# Shaping a nanobody against Ribonuclease H

A tryptophan on a β-strand is the landmark of this site on bacterial Ribonuclease H. Beside its strand lies a helical surface where nonpolar side chains mix with charged ones. The binder is a 124-residue nanobody.

Target sequence: MADNFDVVIYTDGGCRGNPGPGGWGFLVFNPLNGHALERCGGEGETTNNRMEMMAAIMALKSLKKDGIRVLLHSDSQYMIKAMTEWVEGWKARGWKRKEGALKNVDLLKELDALSQRFRVSWRWVKGHAGNRGNEHVDQLTNRAMDSVQSGDDGVYEGRLEWRE

Starting nanobody: QVQLQESGGGLVQAGGSLRLSCATSTHTFDDALMAWFRQAPGKEREFVAVLRGLSGKTDYANSVKNRFTISRDNAKNTVYLQMNSLKPEDTAVYYCAASEYYTRGRRTAEYDNWGQGTQVTVSS

The two are predicted to dock like this:
Amino acid sequence: MADNFDVVIYTDGGCRGNPGPGGWGFLVFNPLNGHALERCGGEGETTNNRMEMMAAIMALKSLKKDGIRVLLHSDSQYMIKAMTEWVEGWKARGWKRKEGALKNVDLLKELDALSQRFRVSWRWVKGHAGNRGNEHVDQLTNRAMDSVQSGDDGVYEGRLEWRE
Amino acid sequence: QVQLQESGGGLVQAGGSLRLSCATSTHTFDDALMAWFRQAPGKEREFVAVLRGLSGKTDYANSVKNRFTISRDNAKNTVYLQMNSLKPEDTAVYYCAASEYYTRGRRTAEYDNWGQGTQVTVSS
Repeated sequence: MADNFDVVIYTDGGCRGNPGPGGWGFLVFNPLNGHALERCGGEGETTNNRMEMMAAIMALKSLKKDGIRVLLHSDSQYMIKAMTEWVEGWKARGWKRKEGALKNVDLLKELDALSQRFRVSWRWVKGHAGNRGNEHVDQLTNRAMDSVQSGDDGVYEGRLEWRE
Repeated sequence: QVQLQESGGGLVQAGGSLRLSCATSTHTFDDALMAWFRQAPGKEREFVAVLRGLSGKTDYANSVKNRFTISRDNAKNTVYLQMNSLKPEDTAVYYCAASEYYTRGRRTAEYDNWGQGTQVTVSS
């Protein structure tokens, strides 16, 4: 599974209220050597879908080499469908819907540009269903939200060994 | 690893119809993308159709839109390509492909499992 990818990523985003205090978290690791980077951060007023996309954006920004094969895990059907099904139509219409404004255009544009720098494959994971990587980034996301609710910025970075 | 086997190819007159089948070794629920590609002599393999597991939505190359339909029967572990209003330019080897990961699904490099191919020849 991971031997076809240079980097494996888990992301999560969450929000207490919608809108409300939110957090994003990611885990990025090299499946061959297990070296991993984890980060999280928060915002005082945001939405769940924005934090899901922010997690993926921040994870992809942490990558140093373009063109690598990336496996990105998320429990966000919204983000995966947007990136693999919807974004082409939105780009063709100048980032507009037929009716009403397209939400989250700022983050959608950024994520689209980042996903073109790499060979991103997406894997949907059911949230809170025992996937170890998803559970790990859920904890990072909760850490970020707790920090933001306490008046901090939610930012944390760590390095670890991750084996699957 | 998913094993894929195409069938249903053959010789058909222009304007006719064929249905291709792709038998899979696993339940299609585990696959993120199932697709058909085709390769005409001297040309690169090109996208025909994709079916997406998460949304159930389908997508098609412009050249086959409204003439071809991709579908699946989970009970039979089979994906189909219904080809109507066939033209001589549809002549090609047709390949079934599968991926366990979500992408846009239009490029050959996005698929890690391929069938052996089945020849479709459309005569004038």

All structures and outcomes here come from computation, with nothing measured by experiment. Residues are numbered sequentially along each chain, not by an antibody scheme.

At the start, the nanobody's CDR3 lies along the strand carrying that tryptophan, target W122, while CDR2 meets the helical stretch from target Q77 to E85. Each round changes the working design, meaning the best one so far. Substitutions always refer to the nanobody.

## Round 1: S55→E and Y101→H

How would you describe the impact of S55→E with Y101→H on binding? Strongly negative, by prediction.

In CDR2, S55 rests against target K81 and hydrogen-bonds to target E85. In CDR3, Y101 nestles among target F5, L71, S121 and R123. The variant cannot be placed reliably on the target. Glutamate may repel E85, and histidine may cover the tyrosine's patch poorly, but the effects cannot be separated. The starting nanobody remains the working design.

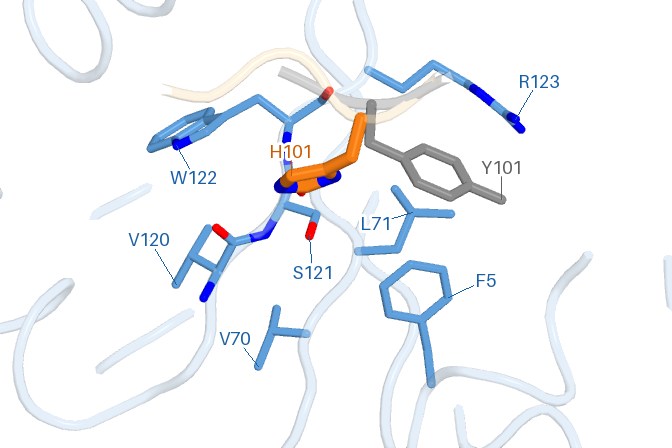
Y101→H, with the variant laid onto the earlier pose, shows the old side chain in gray, the new one in orange, and target residues including F5, L71, S121 and R123 in blue. The close-ups each come from a single predicted structure, whose polar contacts are dashed; only those that persist from model to model count as bonds in the text.

## Round 2: K57→Y and Y101→L

Would K57→Y with Y101→L disrupt binding to the target? Yes, binding is predicted to suffer badly.

K57 in CDR2 only grazes target E85 and W86, whereas binder Y101 is closely engaged. No dependable arrangement emerges for the variant. Leucine may be a poor stand-in for a flat ring, though the bulky new tyrosine could also interfere. Neither substitution is kept.

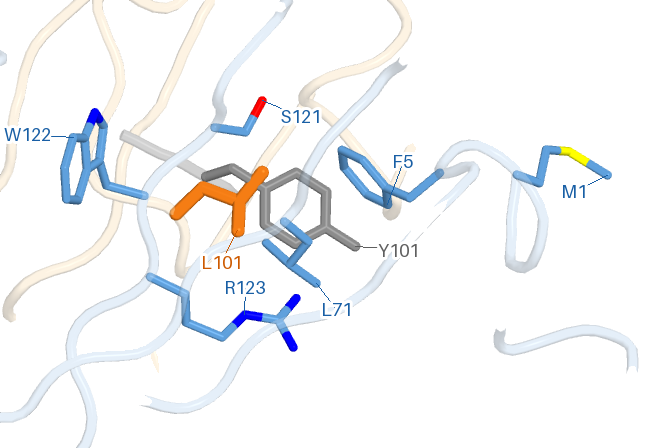
Y101→L is shown with target F5, L71, S121 and R123.

## Round 3: L54→K and Y101→F

Is the variant with L54→K and Y101→F an improvement over the working design? No, it is computed to be a long step backward.

L54 in CDR2 sits against target Q77, I80, K81 and W124, and lysine finds no lasting contact there. Binder F101 keeps the tyrosine's neighbors and adds target M1. This casts suspicion on the lysine, which brings a positive charge to a largely nonpolar spot beside target K81, although the missing tyrosine hydroxyl may matter too. Both are dropped.

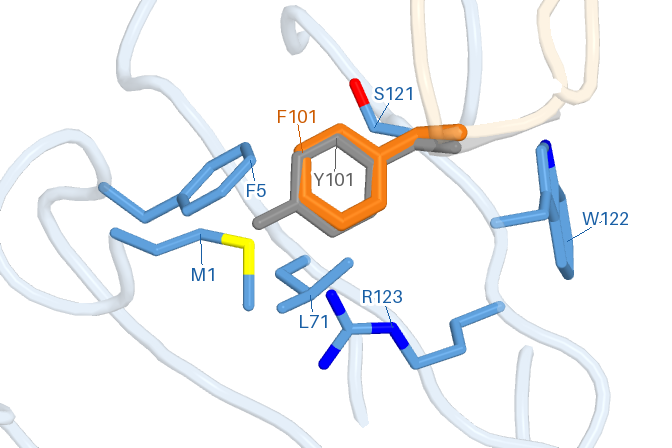
Y101→F appears among target M1, F5, L71, S121 and R123.

## Round 4: L54→N and Y101→N

Where does the variant with L54→N and Y101→N land relative to the working design? Far below it in predicted binding.

Small polar amides replace the leucine facing target I80 and W124 and the ring facing target F5 and L71. How this variant would dock is uncertain, plausibly because both nonpolar patches lose their cover. The working design stands.

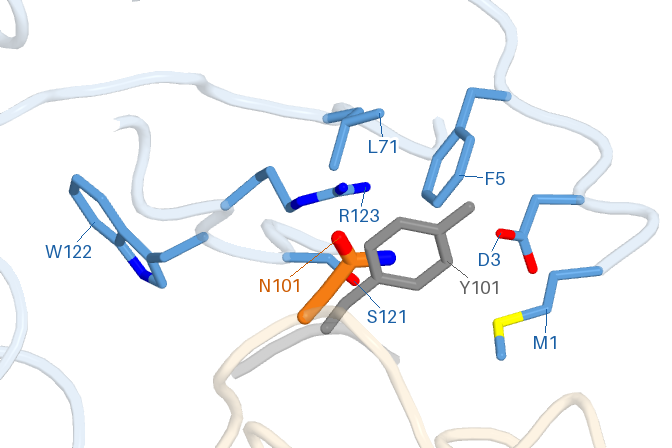
Y101→N is drawn near target F5, L71, S121 and R123.

## Round 5: Y102→H and R104→Q

Where does the variant with Y102→H and R104→Q stand in terms of binding the target? Behind the working design, according to the prediction.

Y102 in CDR3 touches target I80 and W122, and its backbone hydrogen-bonds to that of W122. Histidine preserves this, reaches target R123 and W124, and bonds to the W124 backbone. However, R104→Q trades a salt bridge with target E88 for simple contact with target T84, and binder R52 loses its hydrogen bond to the T84 backbone. The losses seem to outweigh the gains, and the pair is set aside.

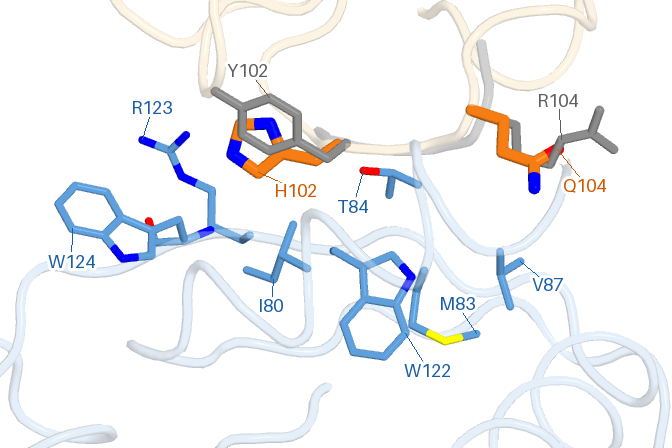
Y102→H and R104→Q are shown with target I80, T84, W122, R123 and W124.

## Round 6: E100→F

Is binding preserved, improved, or reduced following E100→F? It is predicted to be greatly reduced.

E100 in CDR3 only brushes target R123, while phenylalanine makes a backbone hydrogen bond to it, so the contacts do not explain the drop. Perhaps the glutamate's negative charge attracts the arginine even without close contact. E100 stays.

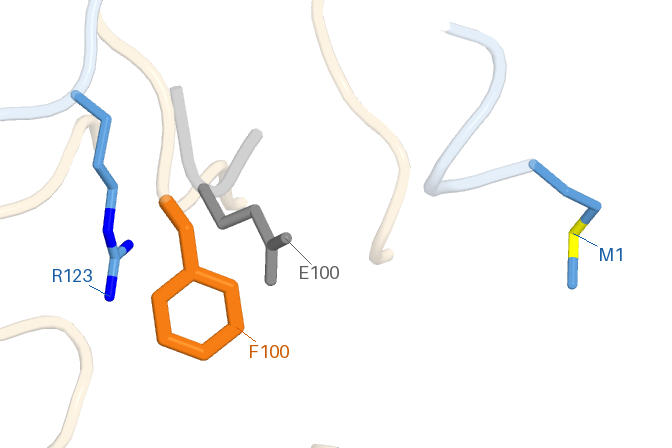
E100→F is drawn beside target M1 and R123.

## Round 7: Y102→W

What is the impact of Y102→W on binding? Very negative, the modelling suggests.

Tryptophan retains the contacts with target I80 and W122, including the backbone hydrogen bond, and extends to target R123 and W124. Nothing in those contacts accounts for the result. The larger ring may fit less comfortably between helix and strand, so touching more of the target is no guarantee of a gain. The tyrosine remains.

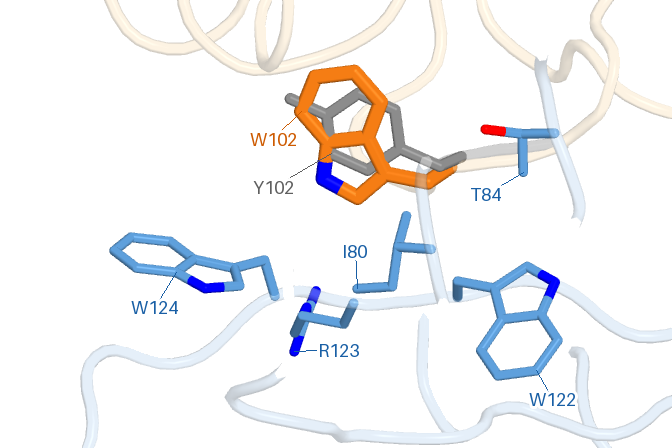
Y102→W appears with target I80, T84, W122, R123 and W124.

## Round 8: Y101→P and Y102→D

Would Y101→P with Y102→D disrupt binding? Yes, severe disruption is expected.

The rings facing target F5, L71, I80 and W122 are gone, and no convincing complex forms in the model. Proline may bend the backbone just where it pairs with the target strand, while aspartate puts a charge against nonpolar side chains. Neither goes forward.

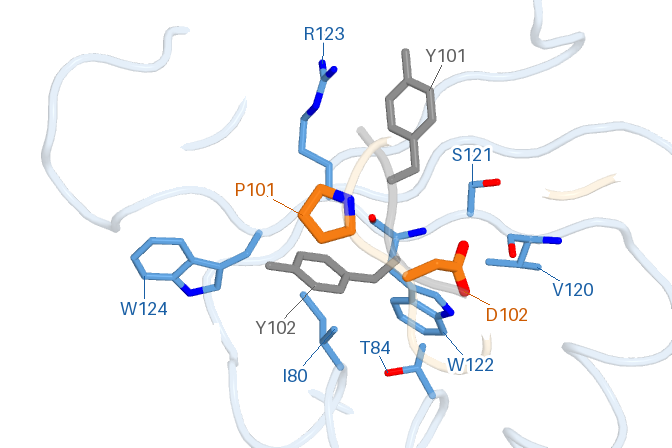
Y101→P and Y102→D, with the variant laid onto the earlier pose, are shown near target I80, S121, W122 and R123.

## Round 9: Y102→K

Is the Y102→K variant an improvement over the working design? No, the prediction is a major step backward.

This substitution alone leaves the nanobody without a trustworthy position on the target. A flexible, charged lysine probably cannot reproduce the tyrosine's fit against target I80 and W122. The working design is unchanged.

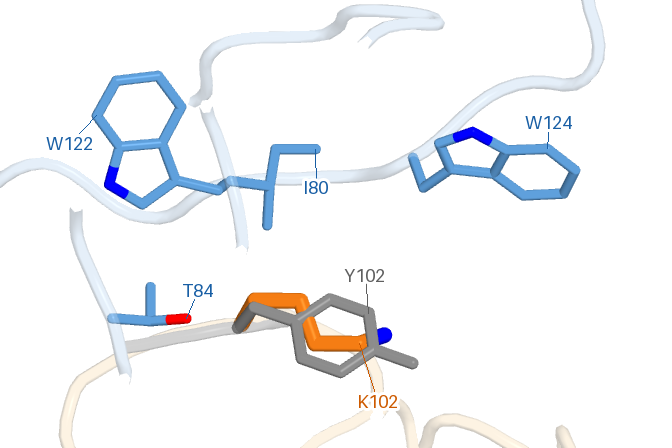
Y102→K is shown with target I80, T84, W122 and W124.

## Round 10: R52→H and L54→T

Where does the variant with R52→H and L54→T land relative to the working design? Below it, as computed.

R52 in CDR2 lies against target E85 and hydrogen-bonds to the backbone of target T84. Histidine keeps only the E85 contact. Threonine, shorter and more polar than leucine, loses position 54's hold on target Q77, I80, K81 and W124. Either loss could contribute, and both substitutions are discarded.

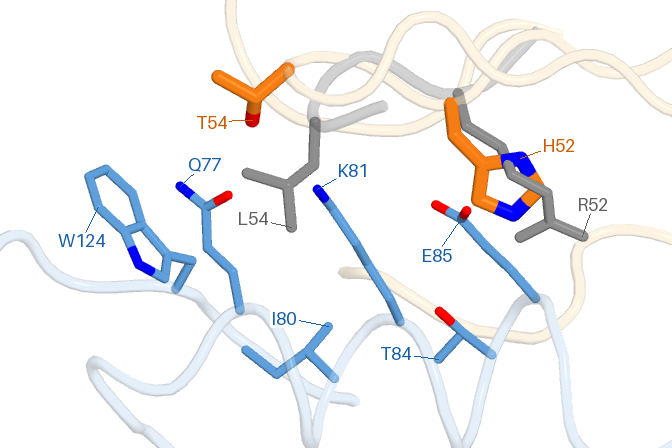
R52→H and L54→T are drawn with target Q77, I80, K81, T84, E85 and W124.

## Round 11: Y102→G and T103→R

Where does the variant with Y102→G and T103→R stand in terms of binding? It is predicted to be far behind the working design.

Position 102 lets go of target I80 and W122, position 103 leaves target S121, and the nanobody shifts on the target. Glycine removes the ring and may loosen CDR3, while arginine may be too long for the threonine's place. Neither is retained.

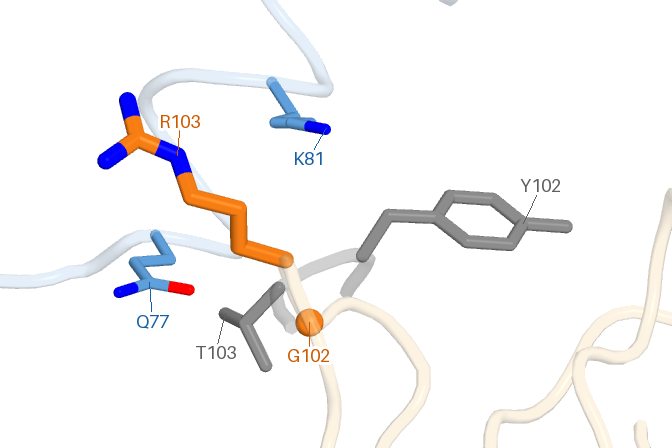
Y102→G and T103→R, with the old binder laid onto the new pose, are shown with target Q77 and K81.

## Round 12: R52→F

Is binding preserved, improved, or reduced following R52→F? Improved, according to the prediction.

Phenylalanine gives up the arginine's hydrogen bond to the target T84 backbone and settles against T84 and E85. Elsewhere, binder R104 gains a salt bridge with target D112. The ring may suit this helix surface better and let CDR3 sit more favorably, so part of the benefit could be indirect. R52→F enters the working design.

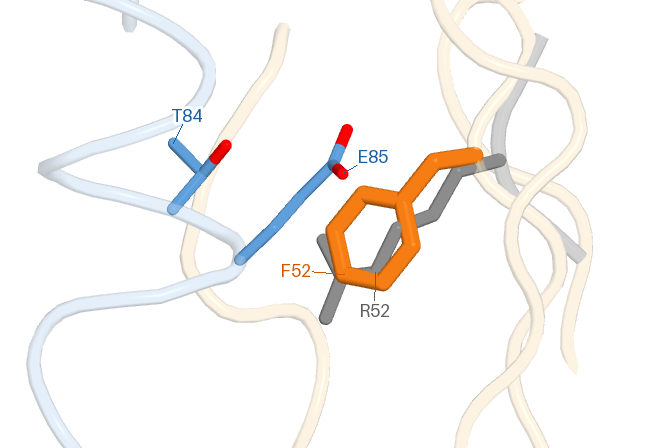
R52→F is shown beside target T84 and E85.

## Round 13: K57→S and D112→Q

How would you describe the impact of K57→S with D112→Q on binding? Positive, the modelling suggests.

In the working design, binder K57 now leans on target E85, and serine replaces that contact with a hydrogen bond. The nanobody's own residue 112, in CDR3 and distinct from target D112, has no persistent target contact before or after. The serine's bond is the more visible explanation, but removing a negative charge could help too. Both substitutions are carried forward with F52.

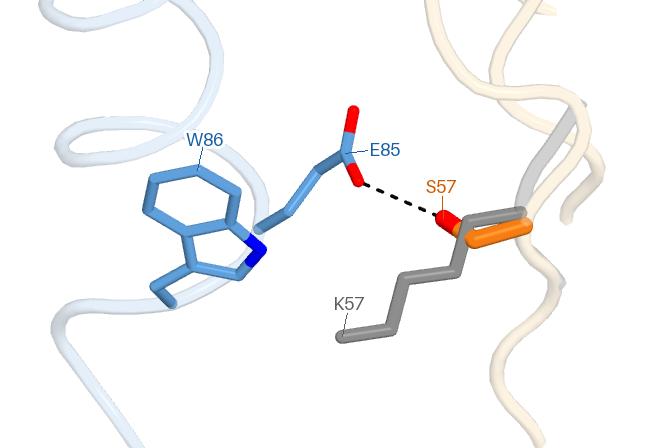
K57→S appears with target E85 and W86.

## Round 14: F52→Y and R104→Y

Would F52→Y with R104→Y disrupt binding? Yes, predicted binding falls sharply.

Binder Y52 stays against target E85 and restores a hydrogen bond to the target T84 backbone. Binder Y104 still touches target E88, but forfeits the arginine's salt bridges with target E88 and D112 and its contact with T84. Losing those bridges is the likelier cause, even though the change also removes a positive charge near target K91. Neither substitution is adopted.

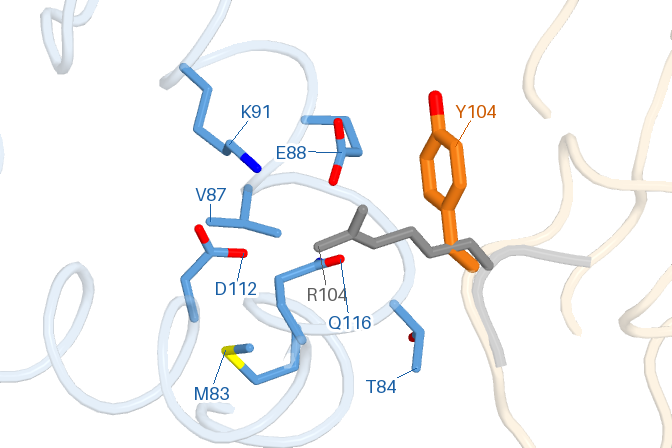
R104→Y is drawn with target T84, E88, K91 and D112.

## Round 15: Y101→I and Y102→F

Is the variant with Y101→I and Y102→F an improvement over the working design? No, it is a large predicted setback.

Binder F102 keeps the tyrosine's contacts with target I80 and W122, backbone bond included. Binder I101 still meets target F5, L71 and S121 but no longer reaches R123. Binder E100 also loses the salt bridge it makes with target R123 in the working design, and binder R107 comes near the similarly charged target R119. Disengagement from R123 may be the problem, though the hydroxyl lost at 102 cannot be ruled out. Both tyrosines stay.

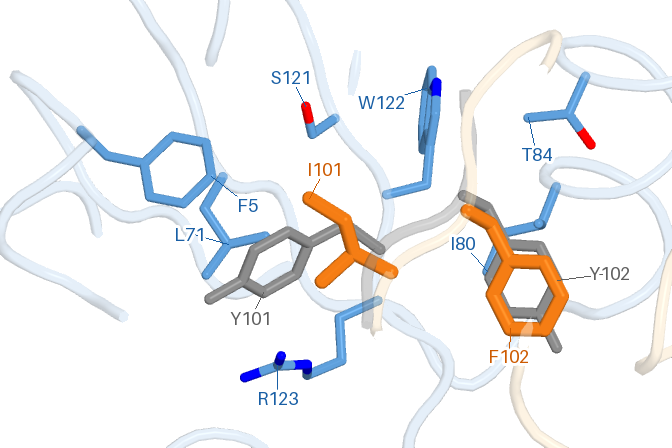
Y101→I and Y102→F are shown with target F5, L71, I80, S121, W122 and R123.

## The resulting design

The best design overall comes from round 13 and carries R52→F, K57→S and D112→Q. It is predicted to bind better than the starting nanobody, and its interface is modelled with confidence.

Final nanobody: QVQLQESGGGLVQAGGSLRLSCATSTHTFDDALMAWFRQAPGKEREFVAVLFGLSGSTDYANSVKNRFTISRDNAKNTVYLQMNSLKPEDTAVYYCAASEYYTRGRRTAEYQNWGQGTQVTVSS

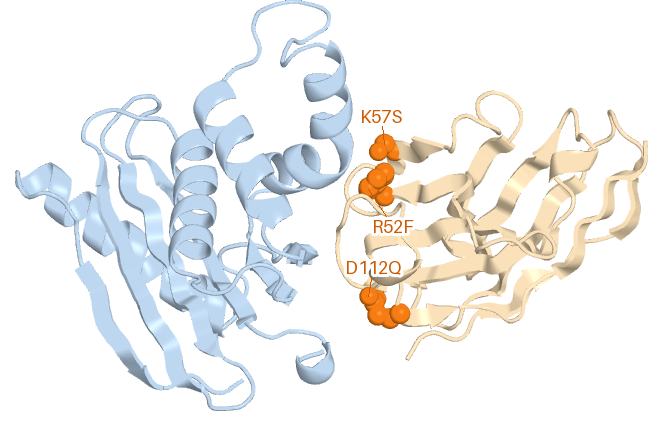
The final complex shows the target in pale blue and the nanobody in pale orange, with side chains that differ from the start as orange spheres.

## What does this target want from a binder?

Along the strand, the predictions favor tyrosines at binder positions 101 and 102. Y101 covers target F5, L71, S121 and R123, while Y102 meets target I80 and pairs its backbone with W122. On either side, acidic E100 bridges to target R123 and compact T103 rests on target S121. Tryptophan or lysine at 102 and phenylalanine at 100 are each unfavorable alone. The case for Y101 is less direct, because its replacements all come with another substitution.

On the helical surface, the predictions favor phenylalanine at 52 against target T84 and E85, and nonpolar leucine at 54 beside target Q77, K81 and W124. Small serines at 55 and 57 hydrogen-bond to target E85, and arginine at 104 spans target E88 and D112. Of these preferences, only F52 is isolated by a single substitution.

The favored designs avoid putting charged or small polar side chains at 54, 101 and 102, and avoid giving up the charges at 100 and 104, even when a variant gains contacts elsewhere.